The target is a bacterial DUF1801 domain-containing protein, or possibly one domain of it: MALREIILEFDAEISEAWKYRMPFFLFRQKMFCYLWIDRKTRQPYIGIVEGGKLTHPALIRGSRARMKIIRIEPEKDIPIKTIYNVLEMAQRFYQ

The starting binder is a nanobody: QVQLVESGGGLVQAGGSLRLSCAASGFDFELNPVGWYRQAPGKEREFVAAIVAMLGLTYYADSVKGRFTISRDNAKNTVYLQMNSLKPEDTAVYYCAVADGDSDYYGDEYDYWGQGTQVTVSS

Structure prediction before any mutation:
Amino acid sequence: MALREIILEFDAEISEAWKYRMPFFLFRQKMFCYLWIDRKTRQPYIGIVEGGKLTHPALIRGSRARMKIIRIEPEKDIPIKTIYNVLEMAQRFYQ
Amino acid sequence: QVQLVESGGGLVQAGGSLRLSCAASGFDFELNPVGWYRQAPGKEREFVAAIVAMLGLTYYADSVKGRFTISRDNAKNTVYLQMNSLKPEDTAVYYCAVADGDSDYYGDEYDYWGQGTQVTVSS
């Protein structure tokens, strides 16, 4: 719930959708980011669709070919400033 | 093994209500999205509602917003679909489905589907 609101408040042109069996967010009708859960750690994360084009300390590729993620620690405050810095970087790849 | 069992379907007059249940064994609804889909004869299966319980998120098709409510019973590992103000066009077989994958790959396939429960709304 809090993560959804944070993402929607980032930019008025962001819309949400149920796509690929996941909560997805679109920027200018293109897939921008999504929310998912690591089942082993029970940790929510934000997936950045064009994350492979970005370098940022908070972005983790893991075994992903295109996307990178921001892990959200369940017992800490949500790092809104870090999230927005990454979203601003990613936004530049969208018209 | 994972099993999904839908129940609660039936025949109801337009304007009435039904509550569908999707009970799971061998699976944890908190961690994985659960979706309700429906299919009328001769039509494609269409999305109705979804819940991602751990994230506190729910989603609805435009055609059911304000009339249907998806929810979860934390203690029973069961997802419900409360359907109010039913219309004849809501007549369909209703399926629940779960995605059980560990990856965030692009796929529109669910790993498990129930066998469905019939909802018939008479005018």

The site lies mostly on the target's strands, which present W18, P23, F24, M31, Y34, L35, W36 and I37. Its positive charges include R21, R39, R42 and R64. All structures and outcomes here are computed predictions, not measurements. Numbering runs sequentially along each chain rather than by an antibody scheme, and every substitution is in the binder.

In round 1, would A50M, D104W and E109D be a step backward? A50 rests against target W18, and E109's backbone hydrogen-bonds to target R21. D104 hydrogen-bonds to target Y34 and Y45 and pairs with target R64.

Yes, a large one is predicted, and no reliable complex emerges. Losing D104's polar bonds is a plausible cause, though the three substitutions cannot be separated.

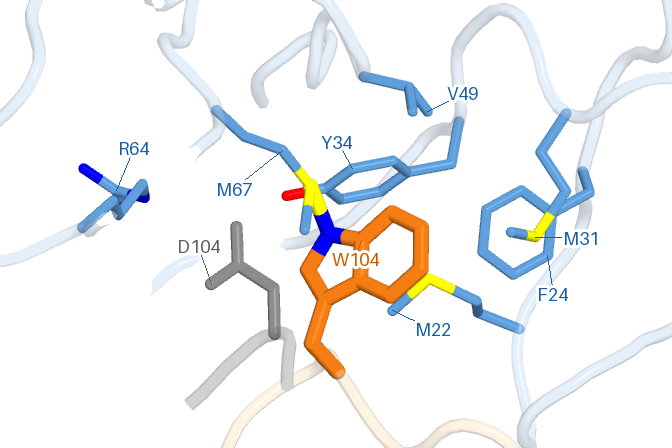
D104W near target Y34, R64 and M67, with the old side chain gray, the new one orange and target residues blue. Throughout, dashed lines are the polar contacts of just the one model drawn; a bond that most other predictions lack is treated as absent in the text.

Is round 2's variant, with L55V and Y106F, predicted to bind more tightly or more loosely than the starting design? L55 touches target L35 and I37, while Y106 lies against target Y20, F24, M31 and M67.

Far more loosely, the prediction says, and the binder finds no dependable placement. Valine may be too short to reach the strand, or the tyrosine hydroxyl may be missed.

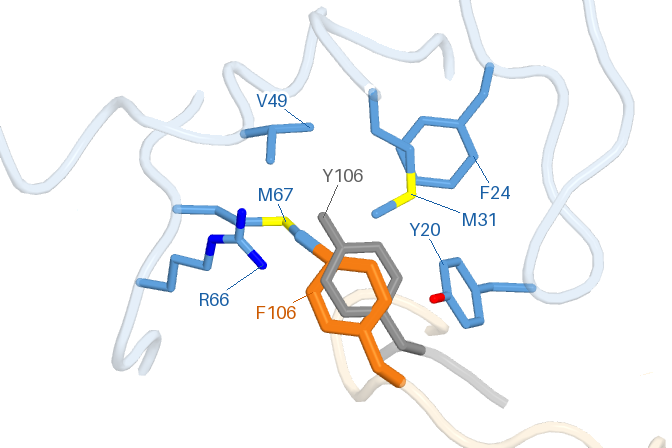
Y106F beside target Y20, F24, M31 and M67.

Does A99G, in round 3, strengthen or weaken the predicted complex? This CDR3 alanine sits against target R21.

It greatly weakens the modelled complex, leaving its arrangement uncertain. Glycine removes a methyl group and frees the backbone, which this version of the loop may tolerate poorly.

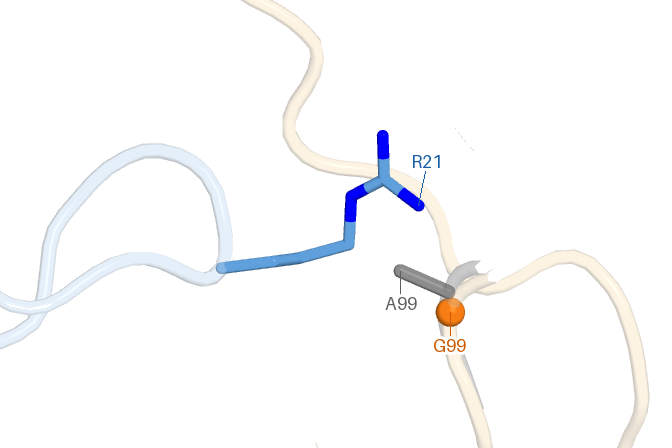
A99G beside target R21.

Do round 4's L31F, L57W and D104E compromise recognition? L31 touches target R42, L57 meets target M1, R4 and P23, and D104 bonds to target Y34, Y45 and R64.

Yes, predicted recognition suffers. F31 keeps its partner, and E104 keeps the polar bonds but stops touching target W36. W57 trades target M1 for W18 and a hydrogen bond to target E16, while binder Y59 loses target P23. The larger side chains may crowd their neighbours.

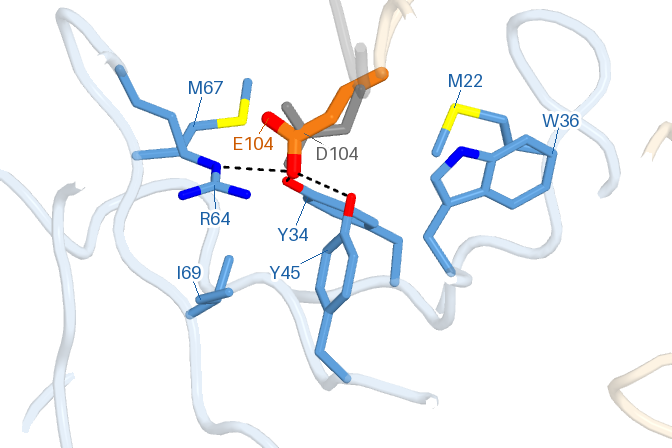
D104E among target Y34, W36, Y45 and R64.

Would E30G with D104E set the binder back in round 5? E30 only grazes target R42, whereas D104 engages target Y34, W36, Y45 and R64.

Yes, predicted binding worsens sharply, with no trustworthy structure. Either a more flexible CDR1 or an overlong acid at 104 could be responsible.

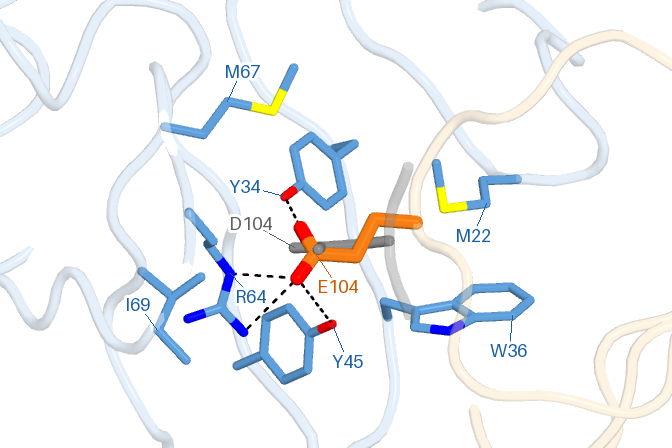
D104E with target Y34, Y45 and R64.

Is predicted binding tighter or looser with round 6's E30D, D104L and G107I? E30 brushes target R42, D104 bonds to target Y34, Y45 and R64, and G107's backbone bonds to target R21.

It is expected to be much looser, and the complex is poorly defined. Leucine cannot make aspartate's polar bonds, and isoleucine restricts the backbone, so both may contribute.

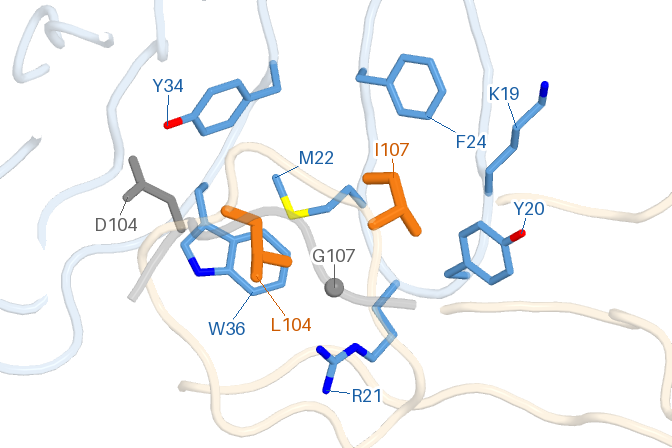
D104L and G107I near target Y20, R21, Y34 and W36.

Do L31F, L57D and G107Y strengthen or weaken the modelled complex in round 7? L31 contacts target R42, L57 covers target M1, R4 and P23, and G107 bonds to target R21.

They severely weaken it in the prediction, leaving no credible contacts to inspect. Putting a charge in place of nonpolar L57 is one possible cost.

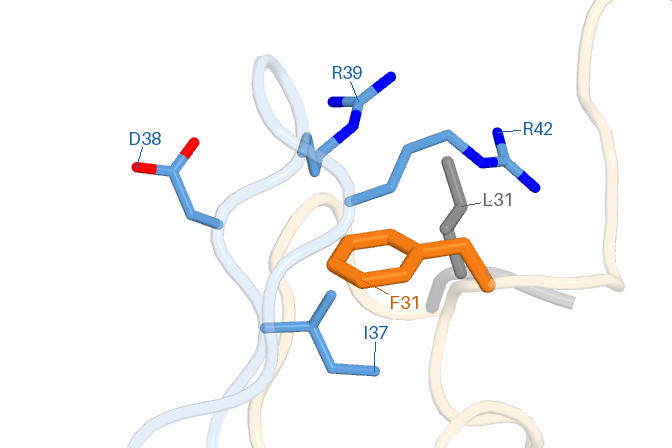
L31F near target I37, R39 and R42, with the variant laid onto the earlier design's pose.

In round 8, do G101Q and Y110S impair recognition? G101 skims target W36 and R39, while Y110 hydrogen-bonds to target W18 and leans on target R21.

Yes, computed recognition declines. Q101 meets target W36 and makes a backbone bond to target R39, but S110 has no lasting partner. Binder D111 gains a salt bridge to target R21, and binder D104 leaves target W36. The gains apparently fail to replace the tyrosine.

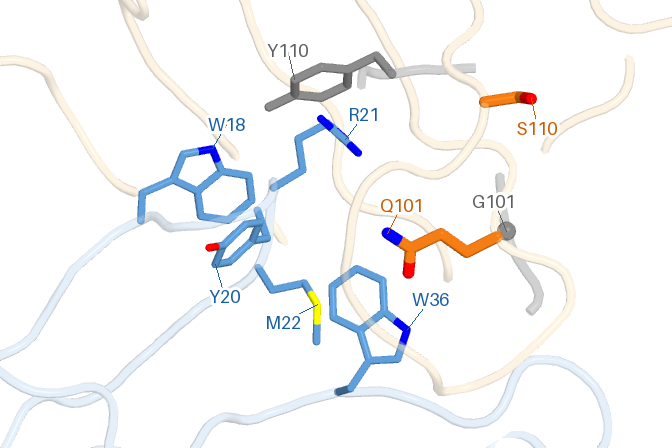
G101Q and Y110S near target W18, R21 and W36.

Would round 9's Y106K and D108E be a step backward? Y106 lies on target Y20, F24, M31 and M67, and D108 hardly reaches target Y20 and R21.

No, the prediction is more like standing still, and neither substitution is kept. K106 ends up beside the like charge of target R21. E108 hydrogen-bonds to the backbone of target Y20, which binder Y105 now also touches, perhaps offsetting the lost ring.

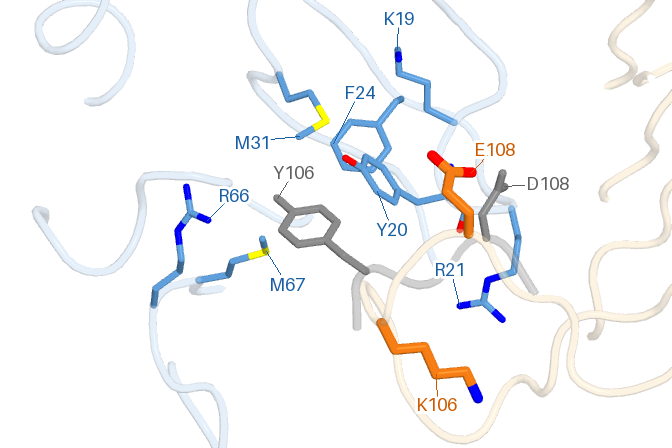
Y106K and D108E near target Y20, R21 and F24.

Does L57I make computed binding tighter or looser in round 10? This CDR2 leucine nestles against target M1, R4 and P23.

Far looser, by prediction, with no settled placement. The two side chains are equally large and both nonpolar, so the position of the branch probably matters.

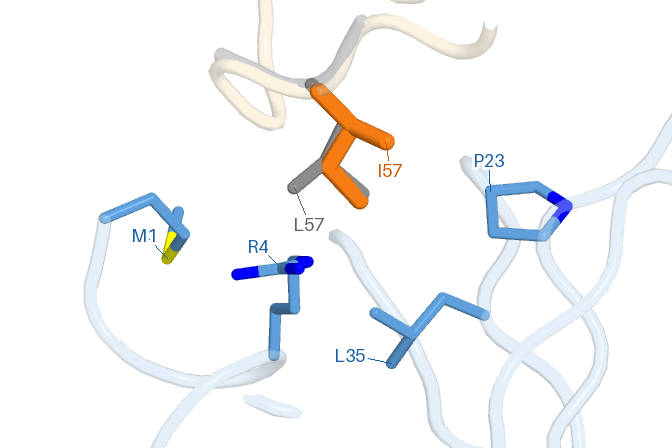
L57I among target M1, R4, P23 and L35.

Is round 11's Y110V expected to strengthen or weaken the complex? Y110 hydrogen-bonds to target W18 and rests on target R21.

It weakens the modelled complex. V110 makes no steady contact, binder D111 again pairs with target R21, and binder D104 again leaves target W36. This echo of round 8 suggests that small side chains lack the reach needed here.

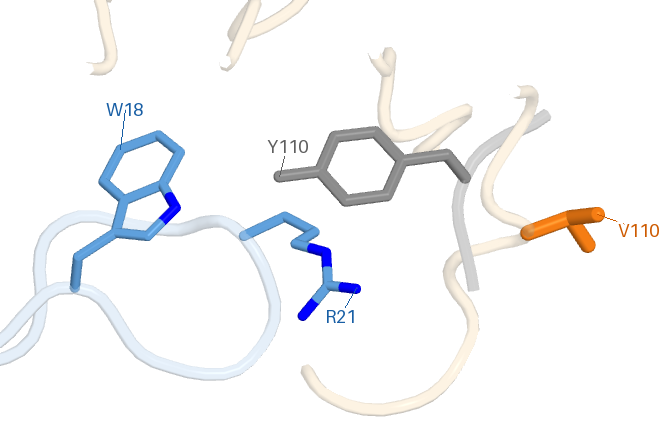
Y110V beside target W18 and R21.

Does L55K compromise recognition in round 12? L55 fits against target L35 and I37.

Yes, predicted recognition is badly compromised, and no convincing complex forms. Those nonpolar partners probably cannot compensate lysine for shedding its surrounding water.

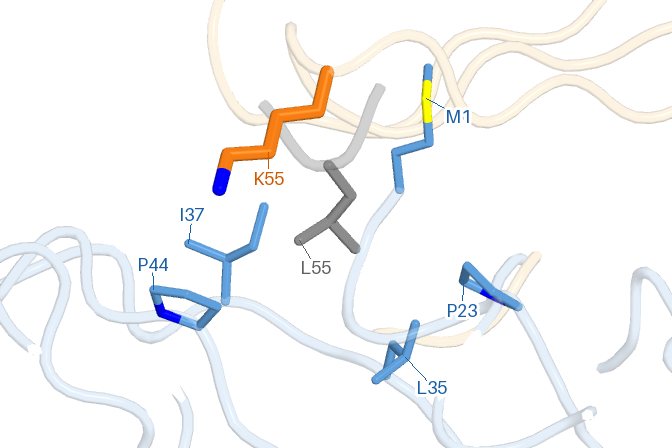
L55K near target L35, I37 and P44, with the variant laid onto the earlier design's pose.

Would L31F, L57H and Y59S be a setback in round 13? L31 touches target R42, L57 meets target M1, R4 and P23, and Y59 covers target E16, W18 and P23.

Yes, a large one is predicted, with the binder's position unresolved. Changing two of the side chains around target P23 may undo the packing there.

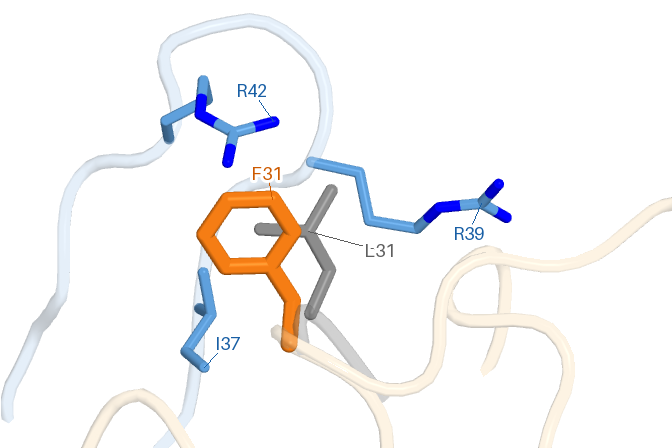
L31F beside target I37, R39 and R42, with the variant laid onto the earlier design's pose.

With G56K and S103Y, is round 14's variant expected to bind more tightly or more loosely than the start, still the best design so far? G56 has no regular partner, and S103 just brushes target W36.

More tightly, according to the prediction, and both substitutions carry forward. Y103 settles among target Y20, M22, F24, M31, Y34 and M67. Binder Y106 gives up target Y20, and binder D104 loses packing against target Y34 and W36. K56 makes no steady contact, so the ring filling this hydrophobic patch is the likelier cause, though it is not tested alone.

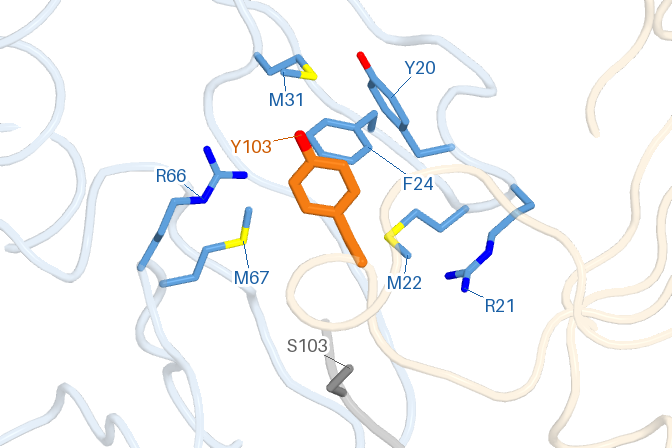
S103Y among target Y20, M22, F24, M31 and M67, with the old binder laid onto the new pose.

In round 15, do A99S and D111W strengthen or weaken this new modelled complex? A99 now touches target R21 and W36, while D111 scarcely reaches target R21.

They weaken it in the prediction and are dropped. S99 retains only target W36, and W111 lies against target R21. Removing an acid near that arginine may hurt, as may adding a hydroxyl at 99.

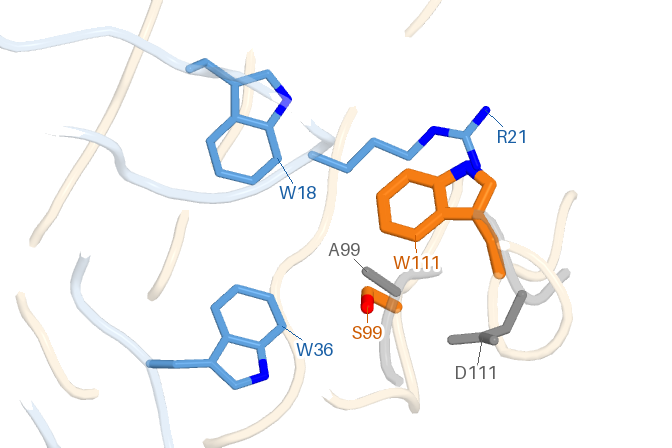
A99S and D111W near target W18, R21 and W36.

Does round 16's V52F compromise recognition? This CDR2 valine contacts target W18 and P23.

No, predicted recognition improves, and F52 joins the best design so far. It leaves target W18 but spans target P23, W36 and I37, probably burying more nonpolar surface than valine can. Binder D104 gains a salt bridge to target R66, while binder M54 loses target R42.

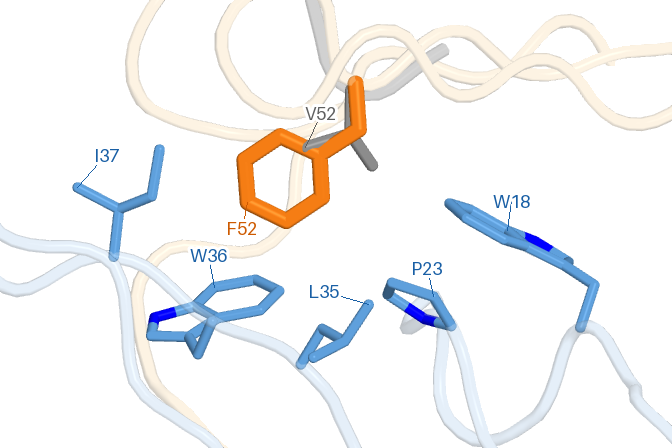
V52F among target W18, P23, W36 and I37.

Would A53V, A99G and Y105N be a step backward in round 17? A99 touches target R21, and the other two have no stable target contact.

No, they are a predicted step forward, and all three are kept. V53 and N105 still lack steady partners, and G99 only grazes target R21 and W36. Binder F27 and L31 gain target R39 and I37 respectively, and binder Y37 switches its hydrogen bond from target W18 to R21. Binder D100 loses its salt bridge to target R39, and binder D102 its bond to target Y34. These trades do not clearly explain the gain. Given round 3, the effect of A99G seems to depend on the surrounding sequence.

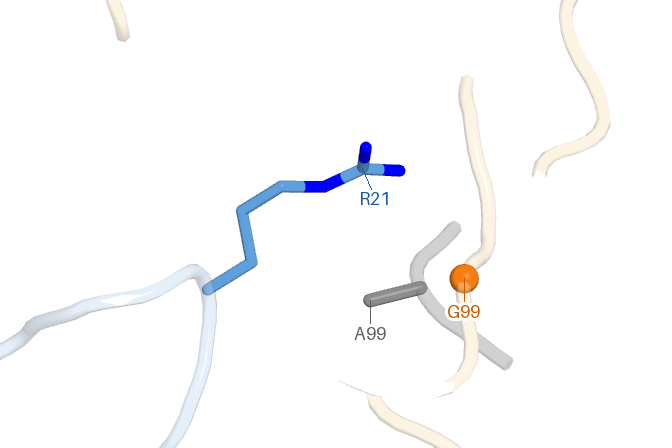
A99G next to target R21.

Is modelled binding tighter or looser after round 18's N32I, Y106W and D111E? N32 rests on target W36, Y106 now touches target R64, and D111 forms a salt bridge with target R21.

It is predicted to be far looser. I32 moves to target R39, W106 moves to target Y20 and M31, and E111 has no lasting partner. Binder F27, L31 and Y37 lose their recent gains, although binder D100 regains target R39. Losing the bonds to target R21 may be part of the cost.

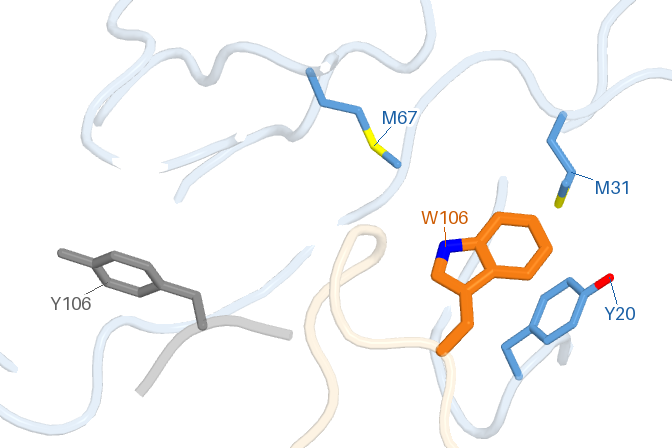
Y106W near target Y20, M31 and M67, with the old binder laid onto the new pose.

The best design overall comes from round 17, carries V52F, A53V, G56K, A99G, S103Y and Y105N, and is predicted to bind far better than the start: QVQLVESGGGLVQAGGSLRLSCAASGFDFELNPVGWYRQAPGKEREFVAAIFVMLKLTYYADSVKGRFTISRDNAKNTVYLQMNSLKPEDTAVYYCAVGDGDYDNYGDEYDYWGQGTQVTVSS

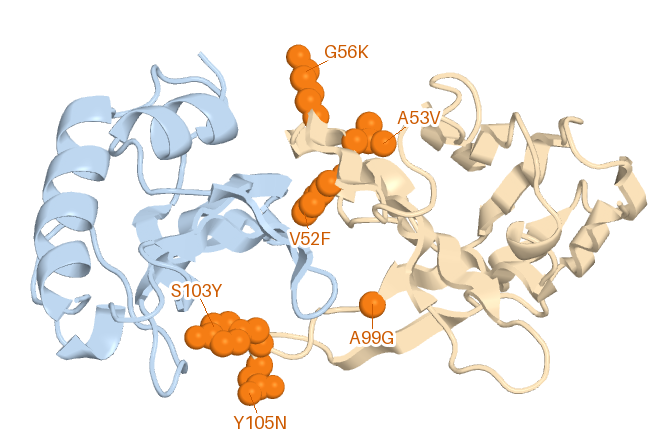
The whole final complex, with the target pale blue, the binder pale orange and side chains that differ from the start as orange spheres.

The predictions favor a nonpolar CDR2 face on the target's strands: phenylalanine at 52 over target P23, W36 and I37, leucine at 55 against target L35 and I37, and leucine at 57 by target R4 and P23. Binder P33, F47, A50 and Y59 surround target W18. In CDR3, the predictions favor tyrosine at 103 in the patch around target F24 and M31, aspartate at 104 for target Y34, Y45 and R64, and aspartate at 111 for target R21, although none of these three positions is changed alone.

They disfavor lysine at 55, even the modest change to isoleucine at 57, and small replacements for binder Y110. Glycine at 99 calls for care, since it fares badly alone in the starting design yet is part of the best one.